Changes to an antibody Fv against the Inhibitor I9 domain of subtilisin-like protease 9

The target was the Inhibitor I9 domain of Arthroderma otae subtilisin-like protease 9: SYIVVMKGAVTEAEFKDHQVWASRIHRRSKRDGAADGLDGLKTTFDFQGFKAYCGTFDKESIERITRSSDVDYVEADRVVKM

The starting Fv, numbered sequentially along each chain, was: VH: QVQLQESGPGLVKPSETLSLTCTVSGGSIYRSFVFWGWIRQPPGKGLEWIGSIYHTGFASYNPSLKSRVTISVDTSKNQFSLKMNSMTAADTAVYYCARQQLAYIPGSPHTPLAALDYWGQGTLVTVSS VL: QSALTQPPSVSGAPGQRVAISCTGSSANIGAGNYVHWYQQLPRTAPKLLIYGNSNRPSGVPDRFSGSQSGTSASLVITGLQPEDEADYFCQSYDSSLKATVFGTGTKVTVL

All structures and binding effects described here were predicted by computation, and none was measured.

The first step was VH F33L + VL Y93E. VH F33 had rested against target I3, F45 and F50, while VL Y93 touched target F47 and hydrogen-bonded to the Q48 backbone. The pair made predicted binding much stronger and became the parent. VH L33 kept target I3 and F45, VL E93 kept F47 and hydrogen-bonded to Q48, and VH Y54 gained a hydrogen bond to target E75. The smaller leucine may have let its neighbours settle, but neither change was tested alone.

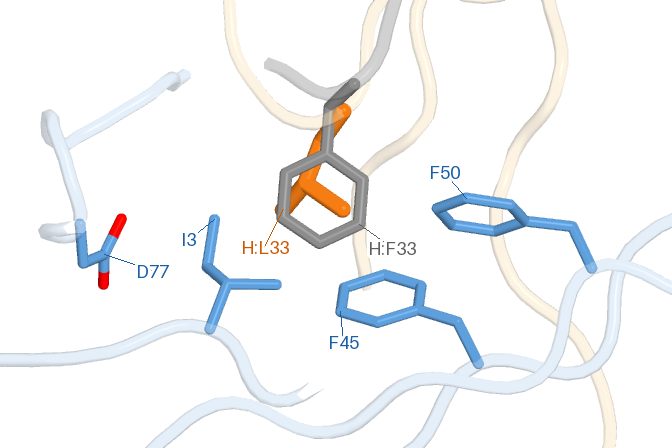
VH F33L is shown near target I3, F45 and F50, with the old side chain gray, the new one orange and the target blue. The close-ups each come from a single predicted structure, whose polar contacts are dashed; the text counts only contacts that most of the models share.

Next came VH Y54S + VH Y104P. VH Y54 had touched target F50 and bonded to E75, and VH Y104 lay against target T43. In terms of predicted binding, this was a setback from the parent. VH S54 had no stable contact, while VH P104 reached target T43 and F45. Losing the tyrosine at VH 54 probably outweighed any gain.

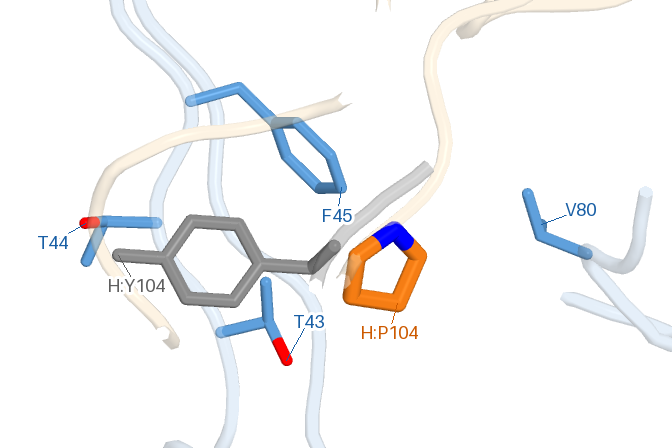
VH Y104P is shown with target T43, T44, F45 and V80.

VH F35D + VH Y104N replaced the rings that met target F47 and F50, and T43, respectively. The variant showed greatly reduced binding in the prediction and was dropped. It could not be placed reliably on the target, so contacts offered no explanation, although burying a charge against phenylalanines is generally costly.

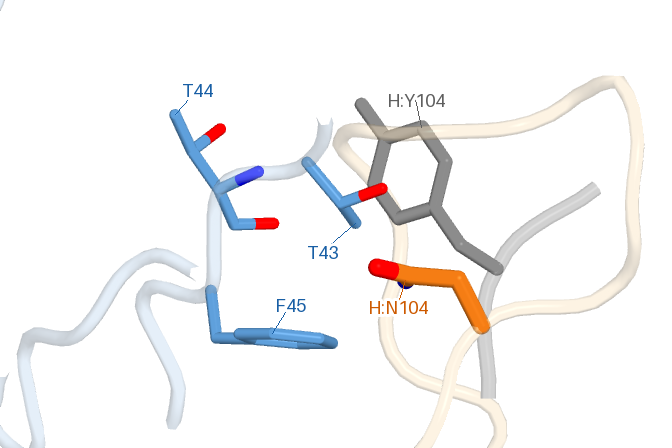
VH Y104N is shown with target T43, T44 and F45.

VH Y104F + VL A99S altered the tyrosine beside target T43 and an alanine that grazed target Q48. It left predicted binding about the same, and the parent stayed. VH F104 touched target T43 and F45, and VL S99 still only grazed Q48. The tyrosine hydroxyl therefore seemed dispensable in this parent.

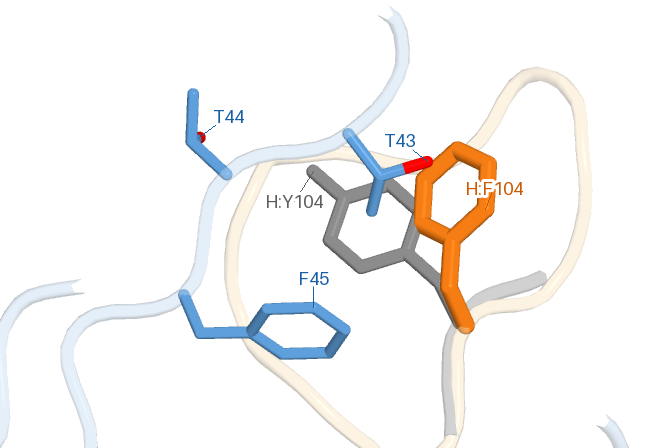
VH Y104F is shown with target T43, T44 and F45.

The following step was VH S60A + VH H110N + VH P112T. VH S60 had hydrogen-bonded to target Q48, VH H110 had no lasting partner, and VH P112 leaned on target F45. For modelled binding, this was an improvement over the parent, which it replaced. VH A60 still touched target Q48, VH N110 hydrogen-bonded to target T44, and VH T112 kept F45 while bonding to the target's D46 backbone. The new polar groups probably suited the free hydrogen-bonding sites along this strand.

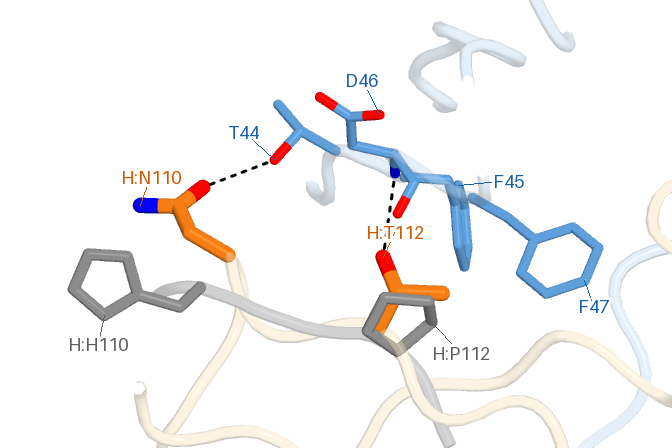
VH H110N + VH P112T is shown with target T44, F45, D46 and F47.

Before VH Y54D + VH N110L + VL K98N, the tyrosine had engaged target F50, Y73 and E75, the asparagine had bonded to T44, and the lysine had brushed Q48. The variant showed reduced predicted binding and was set aside. VL N98 sat closer against target Q48, but VH D54 and VH L110 made only glancing contacts. Leucine's side chain cannot hydrogen-bond, and aspartate was probably both too short and wrongly charged for the area around target E75.

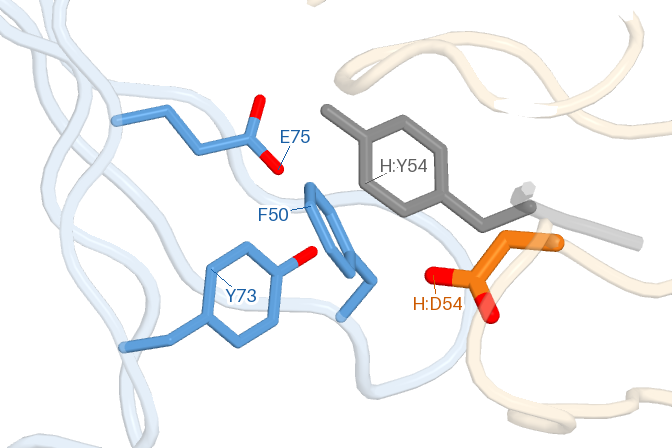
VH Y54D is shown with target F50, Y73 and E75.

VH T56Y + VH Y104L + VH A115S changed a threonine hydrogen-bonded to target Y73, the tyrosine on target T43 and an alanine at the fringe of target M82. It made computed binding weaker and was not kept. VH Y56 touched target Y73 without the bond, VH L104 met T43 and F45, and VH S115 found no steady partner. VL Y51 also lost target M82. The missing hydrogen bond was one plausible cause.

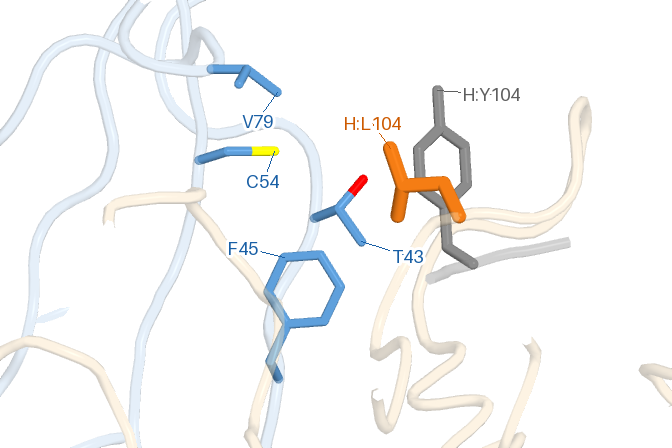
VH Y104L is shown with target T43, F45, C54 and V79.

VH L33V + VH Y54H shortened a leucine that touched target I3, F45 and V79, and the tyrosine spanning target F50, Y73 and E75. In predicted binding, it fell far behind the parent. VH V33 lost target V79, VH H54 retained only F50, and the bonds from VH H55 to target E75 and VH T56 to target Y73 disappeared. Both replacements apparently lacked reach.

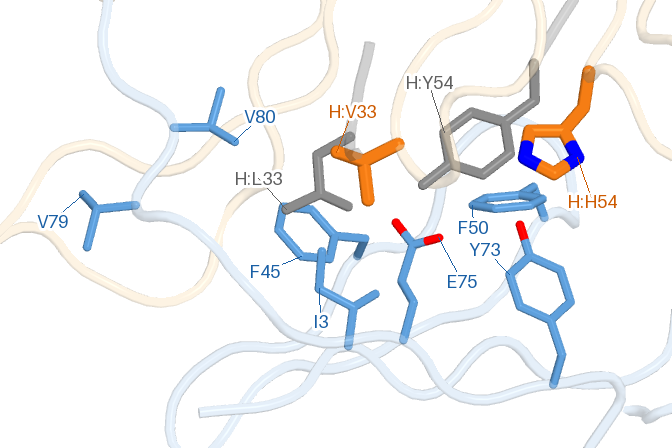
VH L33V + VH Y54H is shown with target I3, F45, F50, Y73, E75 and V79.

Then came VH Y54K + VH H55E + VL A99N. Both VH residues had hydrogen-bonded to target E75, and the VL A99 backbone to target Q48. The variant showed sharply reduced modelled binding and was discarded. VH K54 touched only target F50, VL N99 hardly reached Q48, and VH E55 put its negative charge beside target E75. Repulsion probably compounded the loss of those bonds.

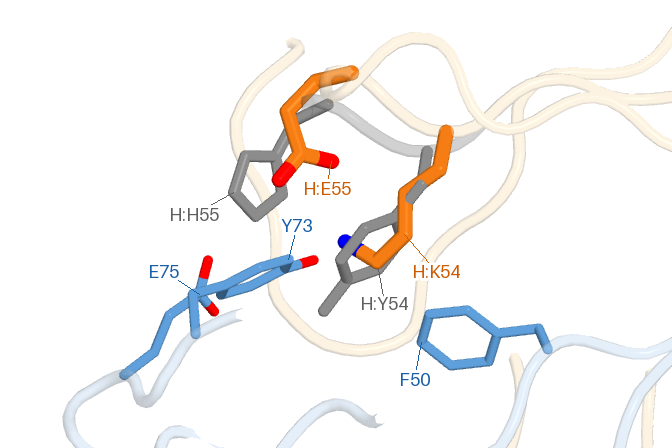
VH Y54K + VH H55E is shown with target F50, Y73 and E75.

VH T56I + VH N110D replaced the hydrogen-bond partners of target Y73 and T44. It made predicted binding much weaker, so the parent stood. VH I56 merely skimmed target V5 and D72, and VH D110 held no stable contact. Isoleucine lacks threonine's hydroxyl and aspartate lacks asparagine's donor group, which suggested that polar chemistry mattered more here than similar shape.

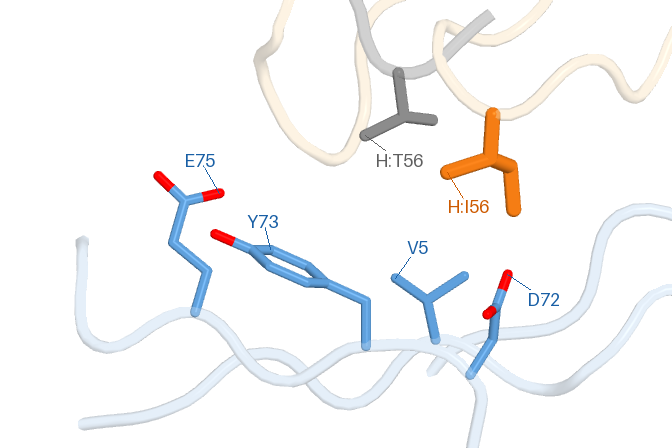
VH T56I is shown with target V5, D72, Y73 and E75.

In VH R31M + VH F35E, the original arginine had scarcely met target V80, while the phenylalanine had sat against target F47 and F50. For computed binding, this was a large loss relative to the parent. VH M31 reached target R78, but VH E35 kept only F47. As with aspartate earlier, a carboxylate at VH 35 probably suited this aromatic patch poorly.

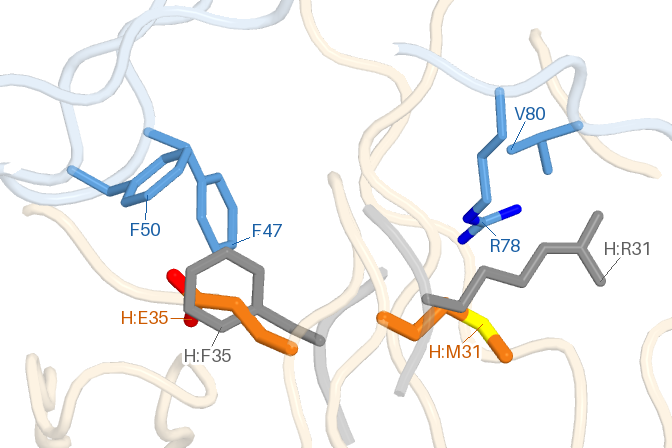
VH R31M + VH F35E is shown with target F47, F50, R78 and V80.

VH L33N + VH F35W + VL Y51W followed. VH L33 had touched target I3, F45 and V79, VH F35 had touched F47 and F50, and VL Y51 had lain against target M82 and bonded to its backbone. The variant showed far lower predicted binding and was dropped. The Fv shifted on the target: VH N33 only brushed target D77, R78 and V79, VH W35 met F45 and F50, and VL W51 disengaged. A polar residue beside a bulkier ring may have upset the hydrophobic fit.

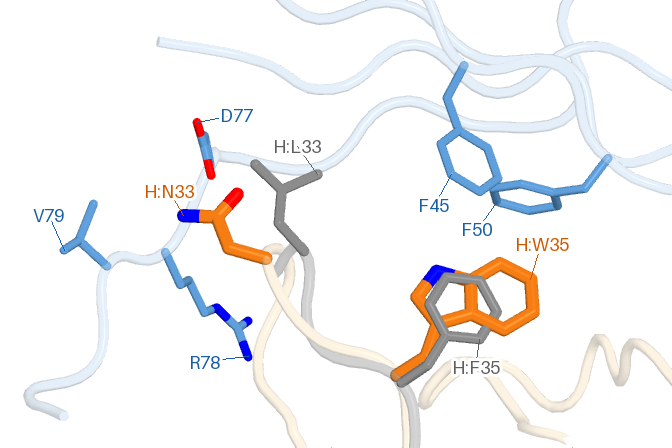
VH L33N + VH F35W is shown near target F45, F50, D77, R78 and V79, with the parent overlaid on the new pose.

The next step was VH Q100T + VH P106E. VH Q100 had rested on target F47, and VH P106 had no consistent contact. The changes made predicted binding stronger and were carried forward. VH E106 formed a salt bridge with target K81, VH T100 eased away from F47, and VH S52 gained a hydrogen bond to target Q48. The charge pair was a likely contributor, though the smaller threonine may also have helped.

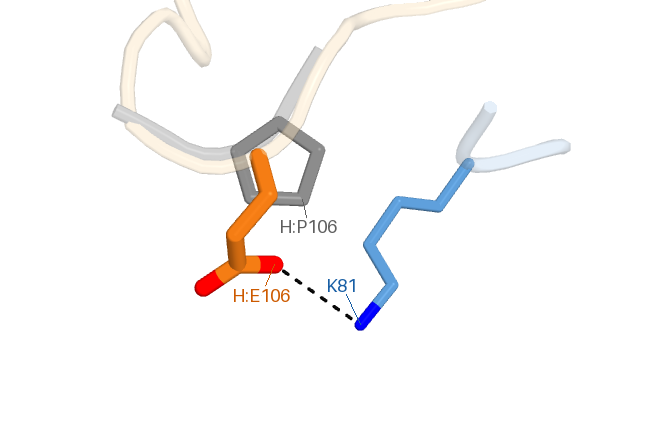
VH P106E is shown with target K81.

VH L102K + VH P109R + VL E93D changed a leucine among target F45, F47 and F50, a proline touching T43 and backbone-bonded to T44, and the glutamate at target F47 and Q48. In modelled binding, it was a long way behind the parent. VH K102 instead touched target V80 and formed a salt bridge with D77, VH R109 made only faint contacts, and VL D93 kept just the Q48 bond. The salt bridge apparently could not repay the lost packing and backbone pairing.

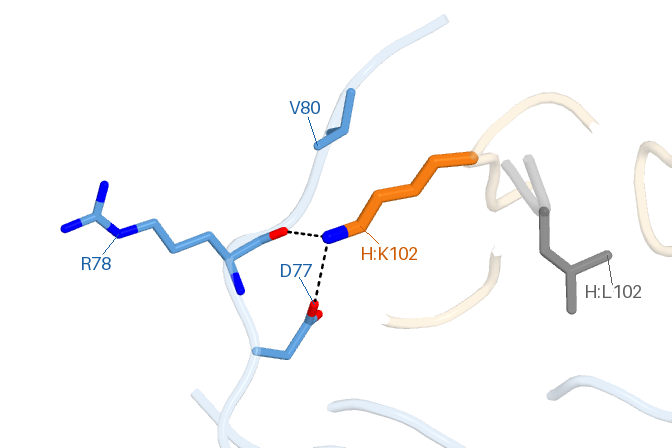
VH L102K is shown near target D77, R78 and V80, with the parent overlaid on the new pose.

VH L102V + VH A103F + VL K98R involved the same leucine, an alanine against target V80 and M82, and a lysine touching target Q48 near K51. The variant showed much poorer predicted binding and was not kept. VH V102 reached only target F45, VH F103 added no new partners, and VL R98 remained a positive charge near target K51. Valine was probably too short to span the aromatic patch.

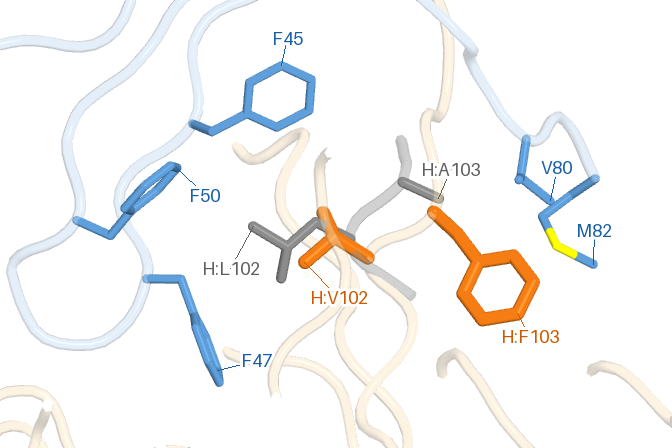
VH L102V + VH A103F is shown with target F45, F47, F50, V80 and M82.

VH N110Q + VL T100S exchanged residues hydrogen-bonded to target T44 and Q48, respectively. It made essentially no difference to computed binding, and the parent was retained. Both replacements still bonded to their partners, although VH Q110 lost the bond to the target's T44 backbone. These sites seemed to tolerate a small size difference when the polar group survived.

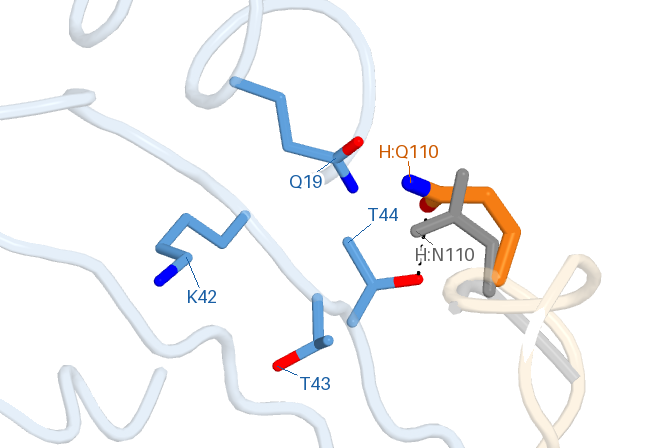
VH N110Q is shown with target Q19, K42, T43 and T44.

VH L102S + VH T112H replaced the leucine on target F45, F47 and F50 and the threonine at F45 and the D46 backbone. In terms of predicted binding, this was a major retreat from the parent. VH S102 only grazed target F45 and F47, while VH H112 kept F45 and bonded to the target's T44 backbone instead. Lost hydrophobic bulk at VH 102 was the likelier cause.

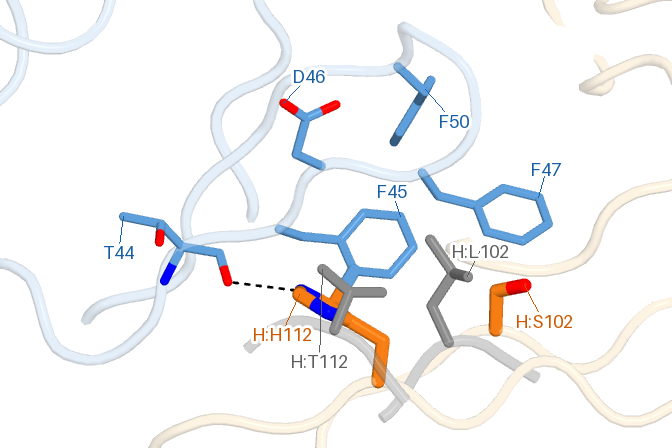
VH L102S + VH T112H is shown with target T44, F45, D46, F47 and F50.

Before VH F35L + VH F58Y + VH E106R, VH F35 had touched target F47 and F50, VH F58 had covered G49 and F50, and VH E106 had paired with target K81. The variant showed greatly reduced predicted binding and was dropped. VH L35 and VH Y58 both lost target F50, the latter now meeting G8 and G49, and VH R106 had no steady partner. Poorer coverage of target F50 and the reversed charge probably both contributed.

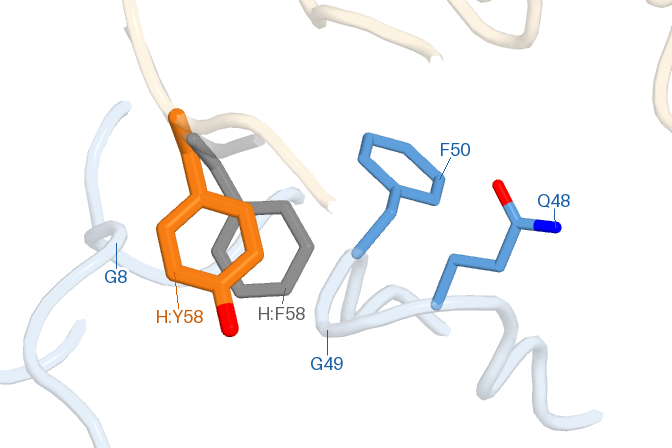
VH F58Y is shown near target G8, Q48, G49 and F50, with the parent overlaid on the new pose.

The best design carried VH F33L + VH S60A + VH Q100T + VH P106E + VH H110N + VH P112T + VL Y93E and was predicted to bind far better than the starting Fv: VH: QVQLQESGPGLVKPSETLSLTCTVSGGSIYRSLVFWGWIRQPPGKGLEWIGSIYHTGFAAYNPSLKSRVTISVDTSKNQFSLKMNSMTAADTAVYYCARTQLAYIEGSPNTTLAALDYWGQGTLVTVSS VL: QSALTQPPSVSGAPGQRVAISCTGSSANIGAGNYVHWYQQLPRTAPKLLIYGNSNRPSGVPDRFSGSQSGTSASLVITGLQPEDEADYFCQSEDSSLKATVFGTGTKVTVL

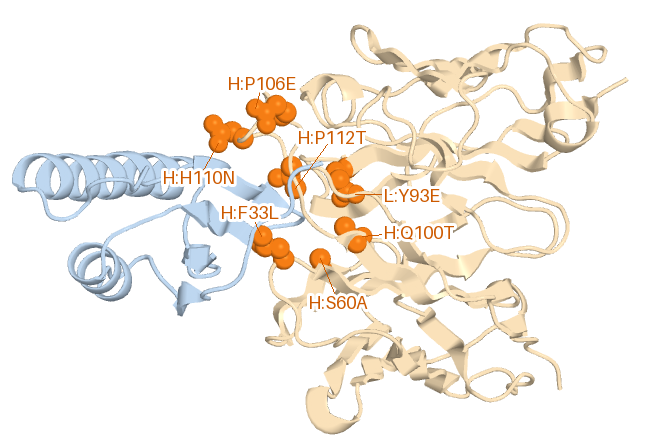
The final complex is shown with the target pale blue, the binder pale orange and the side chains that differ from the start as orange spheres.

Overall, the predictions favored well-fitted hydrophobic side chains over target F45, F47 and F50: leucine at VH 33 and VH 102, and phenylalanine at VH 35 and VH 58. Around that patch they favored hydrogen-bond partners, with VH Y54 and VH H55 for target E75, VH T56 for target Y73, an amide at VH 110 for target T44, VH T112 for the target's D46 backbone, and VL E93 and a small hydroxyl residue at VL 100 for target Q48. They also favored glutamate at VH 106, opposite target K81.

Because changes always came in groups, these preferences remained inferences. The predictions argued against polar, charged or undersized residues on the aromatic patch, tryptophan at VH 35, replacing VH Y54 or VH T56, and placing like charges near target E75 or K81.